# Fitting a minibinder to an insect Ig-like domain

How can a small protein satisfy a surface that is greasy in the middle of a strand and charged in the loop next door? The site studied here, on an Ig-like domain-containing protein from Neoptera, posed that problem. It mixed valine, leucine and proline with amides, acids and arginine, and burying any of those polar groups costs energy unless a partner replaces the lost water.

Target sequence: MFSGVIFLTLLLGVRAEDDTSGPVFVREPPNRIDFSNTTGAVVECSAHGNPTPDIIWVRSDGTAVGDVPGLRQVLANGNLVFPPFRAEDYRQEVHAQVYVCLAKNSVGSVHSRDVNVRAGWW

Starting binder, 89 residues: MKRYKLRKPNGKVVYLTLVEEKSYDDYYLAVFEDEDGKTYIATTRGEKDGKAYVTIIDEDGNKVAEEPYEGKVDDAEEVIEFIKENVLQ

Predicted complex (target, then binder):
Amino acid sequence: MFSGVIFLTLLLGVRAEDDTSGPVFVREPPNRIDFSNTTGAVVECSAHGNPTPDIIWVRSDGTAVGDVPGLRQVLANGNLVFPPFRAEDYRQEVHAQVYVCLAKNSVGSVHSRDVNVRAGWW
Amino acid sequence: MKRYKLRKPNGKVVYLTLVEEKSYDDYYLAVFEDEDGKTYIATTRGEKDGKAYVTIIDEDGNKVAEEPYEGKVDDAEEVIEFIKENVLQ
């Protein structure tokens, strides 16, 4: 066994880790979102945990999604935004896609239900 | 931090703080939050009858403001000033 100084140092640090908790969704996105190209949509995702979880959007295959100028924006607060768009700017891989919200911190990760997104003209 | 007044179509008033901006070659997007932390998105990507608009959507996807915009969509200063003067108070 190593010295008591090593154990005492570890005990003094334990309080921060004892207060940690894995992510739990506060606002989990819905299973289906339909929206008009004239209104757009905001898809909320937020989670509680300690440390505060990071929100990452992924496709159903696990690949991360990012911004597509004018069509899809990932906000600093974790929300996924589909701005209003012109019909000629429709992208199937953006506007007819299954998304998943992933919440992750140092303790663990959780993923949301599938979010079936579909935009149209109405 | 400057707060901007928005009167929604239902008559309710919210006070918004600008928290994030994104400017691209073909559009502008501004993220606002109200006093309860709810997100509002203002963007030049709105279109009606082939004309560009600045629209504001709430976090439920409801359009709560819409104004024609004929300025440069990639000039963030012009767009945010238009929003402040014509869409918000």

All structures and outcomes here came from computation, and none from experiment. A script chose the swaps, and each mutant was built on and compared with the reference, meaning the best design up to that point. The starting binder was the first reference, and it could not be placed reliably on the target.

## T39->R and G46->E

Against the target, the T39->R, G46->E form was predicted to perform worse than the reference. The swaps put a long cation on the binder's strand 4 and an acid in place of a flexible loop glycine. Neither version had a dependable binding mode, so contacts could not explain the loss.

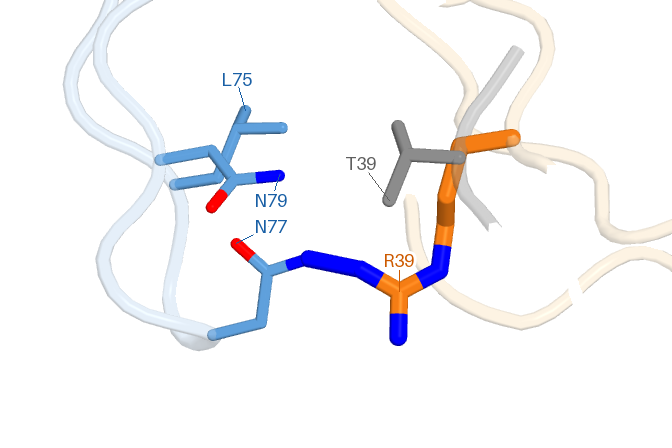
Binder T39->R near target L75, N77 and N79, with the old side chain gray, the new one orange and target residues blue. Only one of the repeated predictions is pictured each time, with dashes for its possible hydrogen bonds; the text goes by what most predictions agree on, which may be fewer bonds.

## E33->K

In the E33->K variant, the modelled interaction was weakened. This swap reversed a charge on the binder's strand 3. The binder's placement stayed uncertain, so no particular target residue could be blamed.

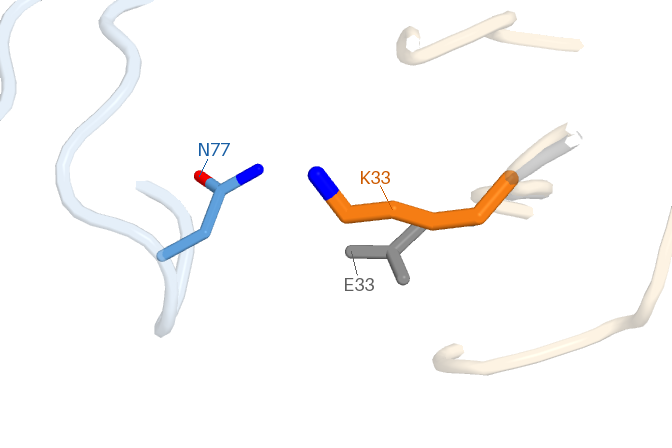
Binder E33->K with target N77.

## L29->N and E47->D

L29->N with E47->D produced looser predicted binding than the reference. A hydrophobic side chain on binder strand 3 became a polar amide, and a loop acid was shortened by one carbon. There were no trustworthy contacts to compare.

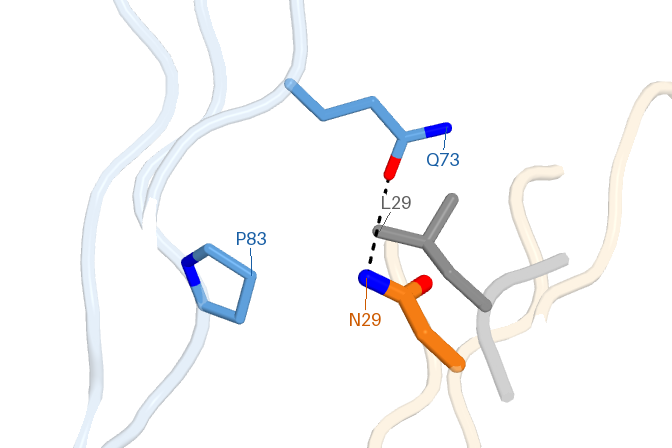
Binder L29->N with target Q73 and P83.

## Y24->A, T43->R and E59->K

Together, Y24->A, T43->R and E59->K compromised predicted affinity. The binder lost an aromatic ring from strand 2, gained a cation on strand 4 and reversed a loop charge. Its position remained unresolved, and the three effects could not be separated.

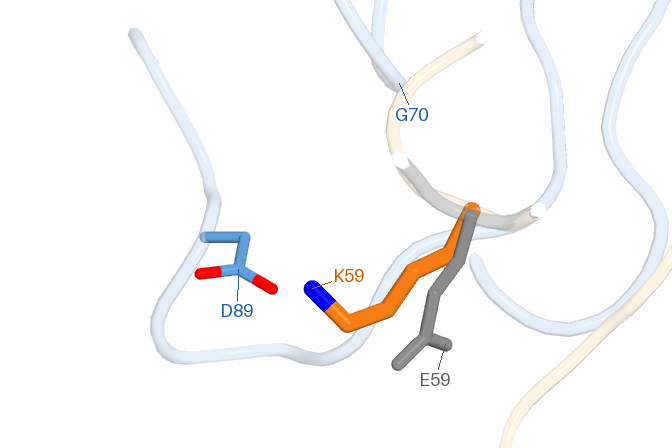
Binder E59->K with target G70 and D89, the old binder overlaid on the new pose.

## E47->R

The E47->R form was predicted to perform worse than the reference. This binder loop position went from negative to positive, but the model again offered no secure geometry from which to read a cause.

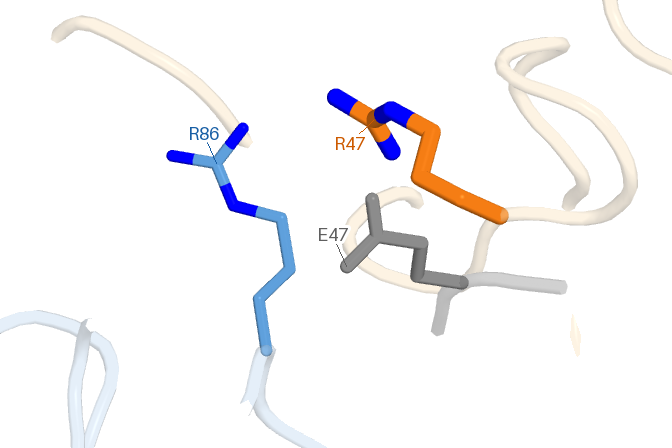
Binder E47->R with target R86.

## L29->T and R45->Q

In the L29->T, R45->Q variant, the computed interaction was weakened. Binder strand 3 traded leucine for a smaller, more polar residue, and strand 4 lost a positive charge. The complex was still too uncertain to interpret.

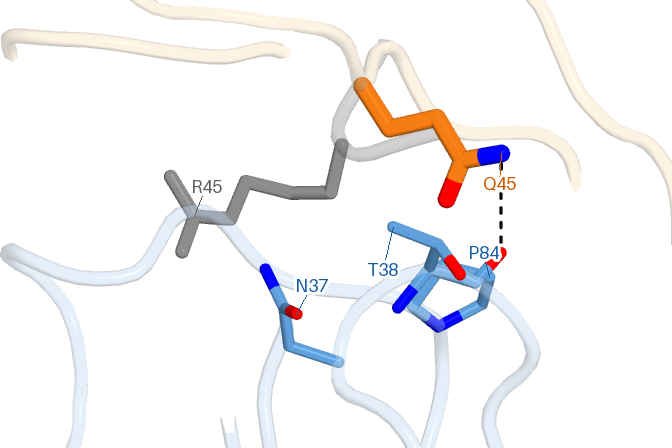
Binder R45->Q with target N37, T38 and P84, the old binder overlaid on the new pose.

## T39->N and I57->Y

T39->N with I57->Y gave looser predicted binding. Both swaps removed β-branched residues, which generally suit strands, from binder strands 4 and 5. Without a credible placement the cause stayed open, and the starting design remained the reference.

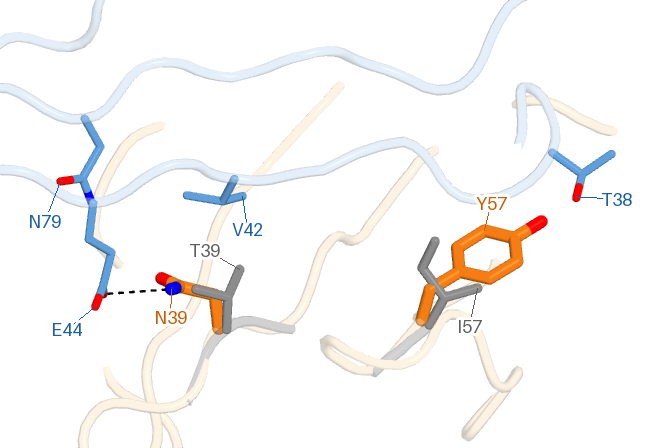
Binder T39->N and I57->Y with target T38, V42, E44 and N79, the old binder overlaid on the new pose.

## I41->V

The I41->V swap boosted predicted affinity. The binder now settled into a defined position, with its V41, on strand 4, resting against target V81. Valine keeps isoleucine's β-branch and hydrophobic character but is one carbon smaller, which plausibly let the two surfaces approach more closely. This mutant became the reference.

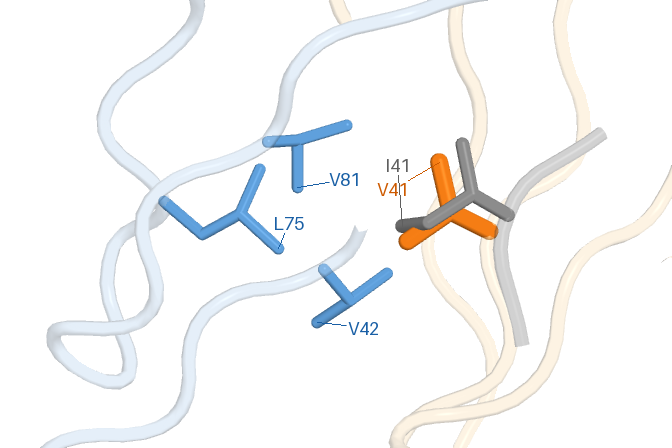
Binder I41->V with target V42, L75 and V81.

## Y24->W and E59->Q

Against the target, the Y24->W, E59->Q form was predicted to perform far better than the reference. On binder strand 2, Y24 had lain against target P69, whereas the larger tryptophan covered both P69 and Q73. Proline rings stack well on broad aromatic faces.

In a binder loop, E59 had formed a salt bridge with target R27 but also pressed against target E44, a like charge. Neutral Q59 gave up the bridge and hydrogen-bonded to E44, so a likely repulsion became an attraction. Elsewhere, binder E47 gained a salt bridge to target R86. This comparison could not divide the credit, and both swaps were carried forward.

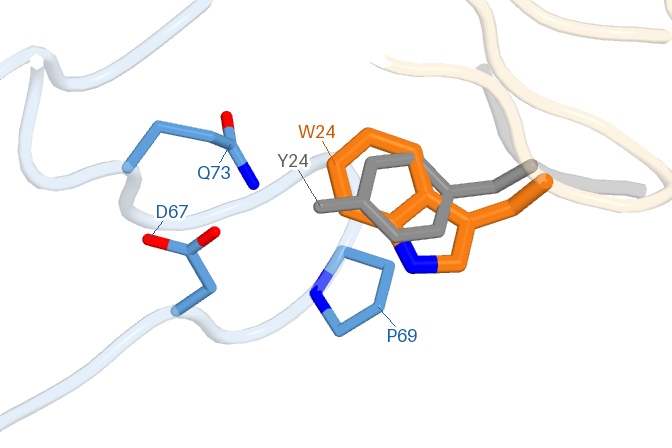
Binder Y24->W with target D67, P69 and Q73.

## K63->R

In the K63->R variant, the predicted interaction was preserved. Lysine in this binder loop had hydrogen-bonded to the backbone of target T38, while arginine only grazed that residue. Binder I57 meanwhile picked up contact with target P84. Either the changes offset each other or the hydrogen bond mattered little. The reference kept K63.

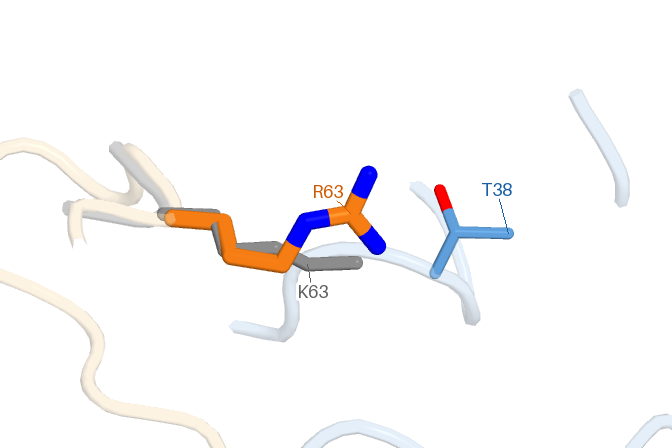
Binder K63->R with target T38.

## W24->Y

W24->Y, compared with the reference, produced looser predicted binding. Tyrosine still met target P69 and made hydrogen bonds to target D67 and Q73, but lost tryptophan's close packing against Q73. Binder E20 gained contact with target L75, while binder R45 lost its hydrogen bond to the target P84 backbone and binder E47 lost its bridge to target R86.

This single swap isolated a benefit of tryptophan. Its larger ring may have seated the whole binder better, which would account for the distant changes. W24 stayed.

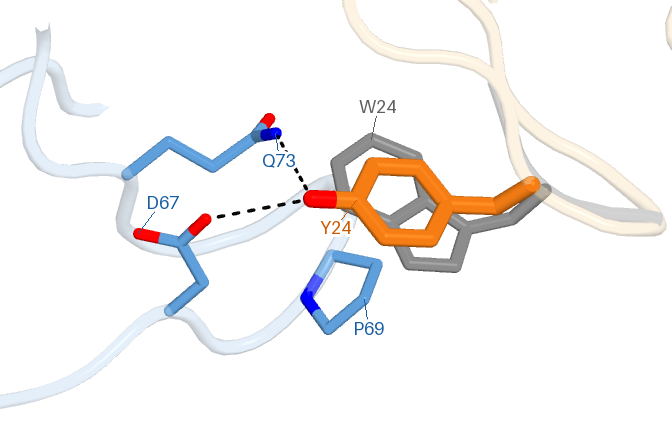
Binder W24->Y with target D67, P69 and Q73.

## L29->E

The L29->E swap severely compromised predicted affinity. Leucine on binder strand 3 had nestled against target Q73, and with glutamate the binder no longer had a reliable position. Burying an unpaired carboxylate was probably costly. The earlier asparagine and threonine mutants also fit a preference for a nonpolar residue here, although each carried another swap.

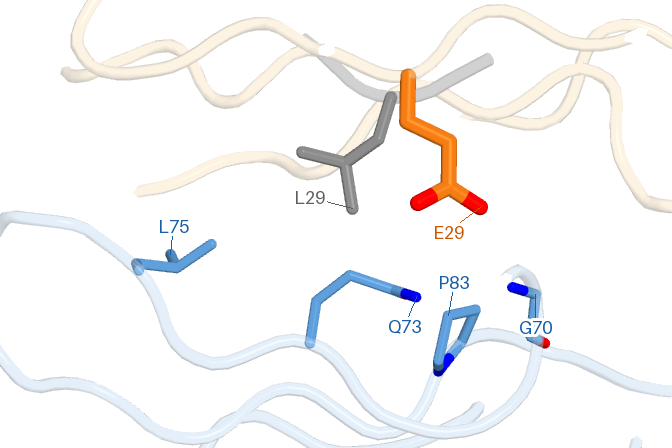
Binder L29->E with target G70, Q73, L75 and P83, the mutant overlaid on the earlier design's pose.

## Y27->Q

The Y27->Q form was predicted to perform far worse than the reference. Tyrosine on binder strand 3 had lain across target G70 and P83 and hydrogen-bonded to target Q73. Glutamine made only a hydrogen bond to the G70 backbone, and the bridge from binder E47 to target R86 disappeared. Glycine and proline offer a shallow surface that a flat ring can cover, and a flexible amide was apparently a poor substitute.

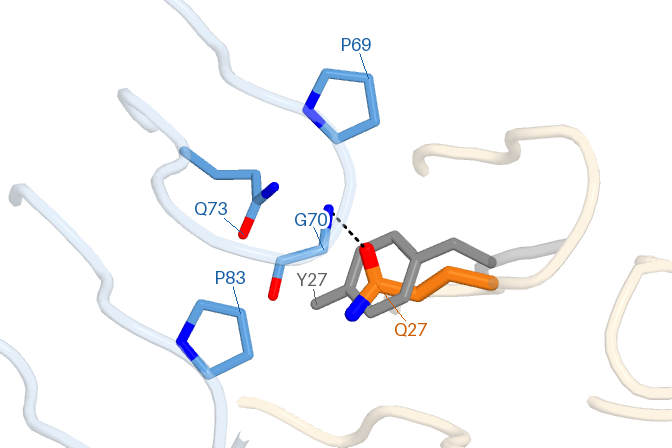
Binder Y27->Q with target P69, G70, Q73 and P83.

## W24->Y, Q59->E and E67->K

In the W24->Y, Q59->E, E67->K variant, the modelled interaction was greatly weakened. Binder Y24 kept contact with target P69 and hydrogen-bonded to target Q73 instead of lying against it. Binder E59 regained its bridge to target R27 and touched target V42, but again crowded the like charge of target E44. Binder position 67, on strand 6, made no lasting contact as either residue.

The loss exceeded that of W24->Y alone, which suggested that glutamine was preferable at binder position 59, though an effect of E67->K could not be excluded.

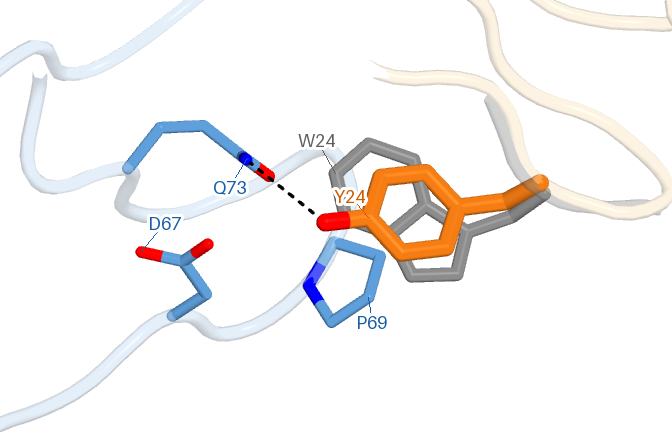
Binder W24->Y with target D67, P69 and Q73.

## L29->T, V31->M and V41->M

L29->T, V31->M and V41->M together produced much looser predicted binding. Binder L29, V31 and V41, on strands 3 and 4, had met target Q73, L75 and V81 respectively, and the mutant could no longer be placed with confidence. Methionine is hydrophobic but long, so crowding was possible, in keeping with valine's advantage over isoleucine at position 41. Losing the leucine could equally have been responsible.

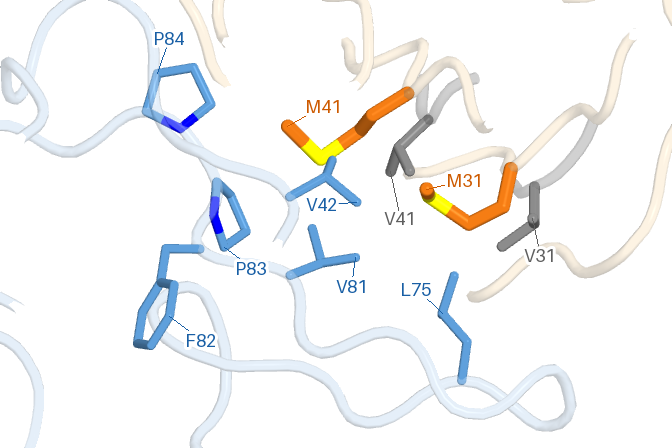
Binder V41->M and V31->M with target V42, L75, V81, F82, P83 and P84.

## E20->L, K22->L and K63->E

The combination of E20->L, K22->L and K63->E sharply compromised predicted affinity. On binder strand 2, E20 had touched target A76 and hydrogen-bonded to its backbone, while K22 had paired with target D67 and bonded to the target V74 backbone. Binder K63 had bonded to the target T38 backbone.

The mutant had no dependable binding mode. Leucine side chains cannot make such bonds, and glutamate cannot replace lysine as a donor, so lost polar pairing was a likely cause, though no swap was tested alone.

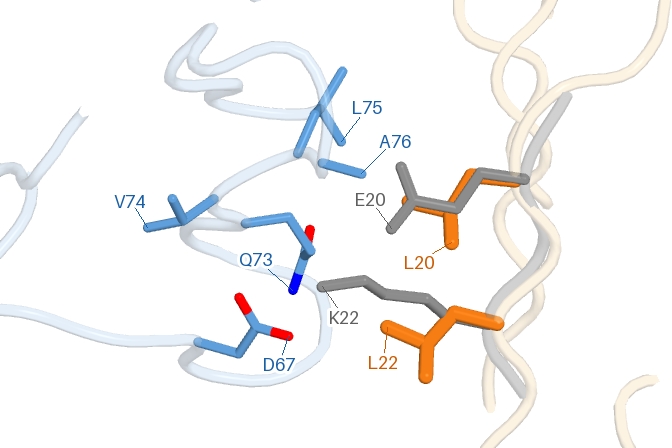
Binder K22->L and E20->L with target D67, Q73, V74, L75 and A76, the mutant overlaid on the earlier design's pose.

## K12->E and D26->N

The K12->E, D26->N form was predicted to perform on a par with the reference. Neither binder position, one on strand 2 and one in a loop, touched the target consistently before or after, which probably explained the tolerance. Binder W24 gained contact with target D67, and binder Y27 with target P69, without a clear benefit. The swaps were not kept.

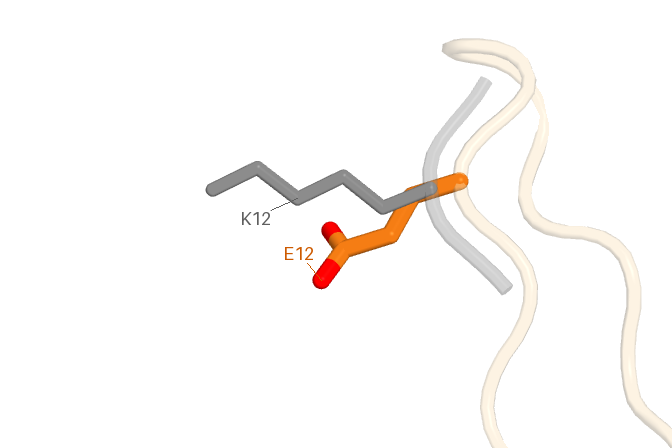
Binder K12->E, with no target residue near enough to be drawn.

## V19->T, T44->V and T55->I

In the V19->T, T44->V, T55->I variant, the predicted interaction was strengthened. On binder strand 5, T55 had only brushed target P84. Isoleucine made firm contact with it, and neighbouring binder I57 did too, while binder K63 lost its hydrogen bond to target T38.

Trading a hydroxyl for more hydrocarbon suits a proline surface, making T55->I the most direct explanation. Binder positions 19 and 44, on strands 2 and 4, had no persistent target contact, but indirect effects remained possible. All three swaps were kept.

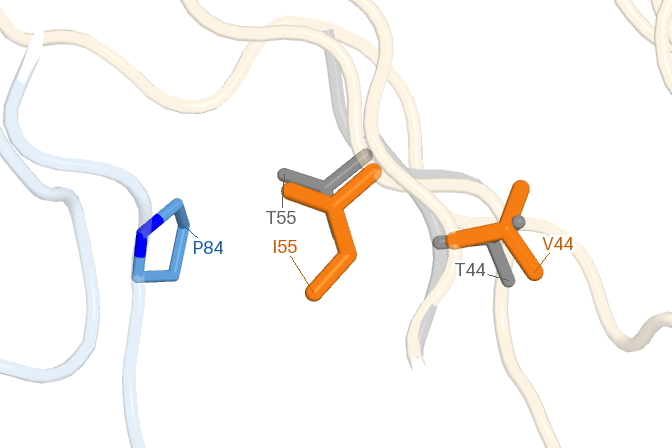
Binder T55->I and T44->V with target P84.

## The resulting design

That mutant was the best overall, with a confidently modelled interface and far better predicted binding than the start. It carried V19->T, Y24->W, I41->V, T44->V, T55->I and E59->Q.

Final sequence: MKRYKLRKPNGKVVYLTLTEEKSWDDYYLAVFEDEDGKTYVATVRGEKDGKAYVIIIDQDGNKVAEEPYEGKVDDAEEVIEFIKENVLQ

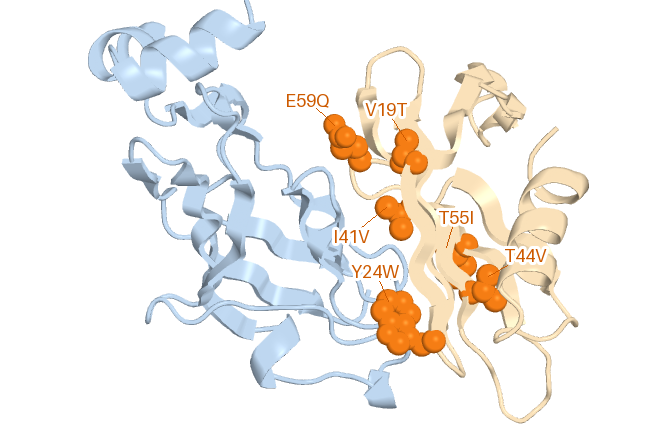
The whole final complex, with the target pale blue, the binder pale orange and side chains that differ from the start as orange spheres.

## What this target wants from a binder

The predictions favored aromatic rings over the target's proline and glycine surfaces: binder W24 against target D67, P69 and Q73, and binder Y27 against target P69, G70 and P83. Beside these they favored aliphatic residues, with binder L29 on target Q73 and compact V41 on target V81. With less direct evidence, they supported binder V31 on target L75 and binder I55 and I57 around target P84.

Around this core, the favored model paired polar groups. Binder K22, R45 and E47 formed salt bridges with target D67, D89 and R86 respectively. Binder E20 hydrogen-bonded to the target A76 backbone, binder T39 to target N77 and N79, and neutral binder Q59 to target E44. Most of these pairings were never tested singly in a well-defined complex.

The predictions argued against shrinking the ring at binder position 24, replacing the ring at 27 with an amide, putting an acid at 29 or enlarging the valine at 41. More tentatively, they disfavored an acid facing target E44, and hydrophobic residues at binder positions 20 and 22, where the target offered backbone groups and a charge to pair with.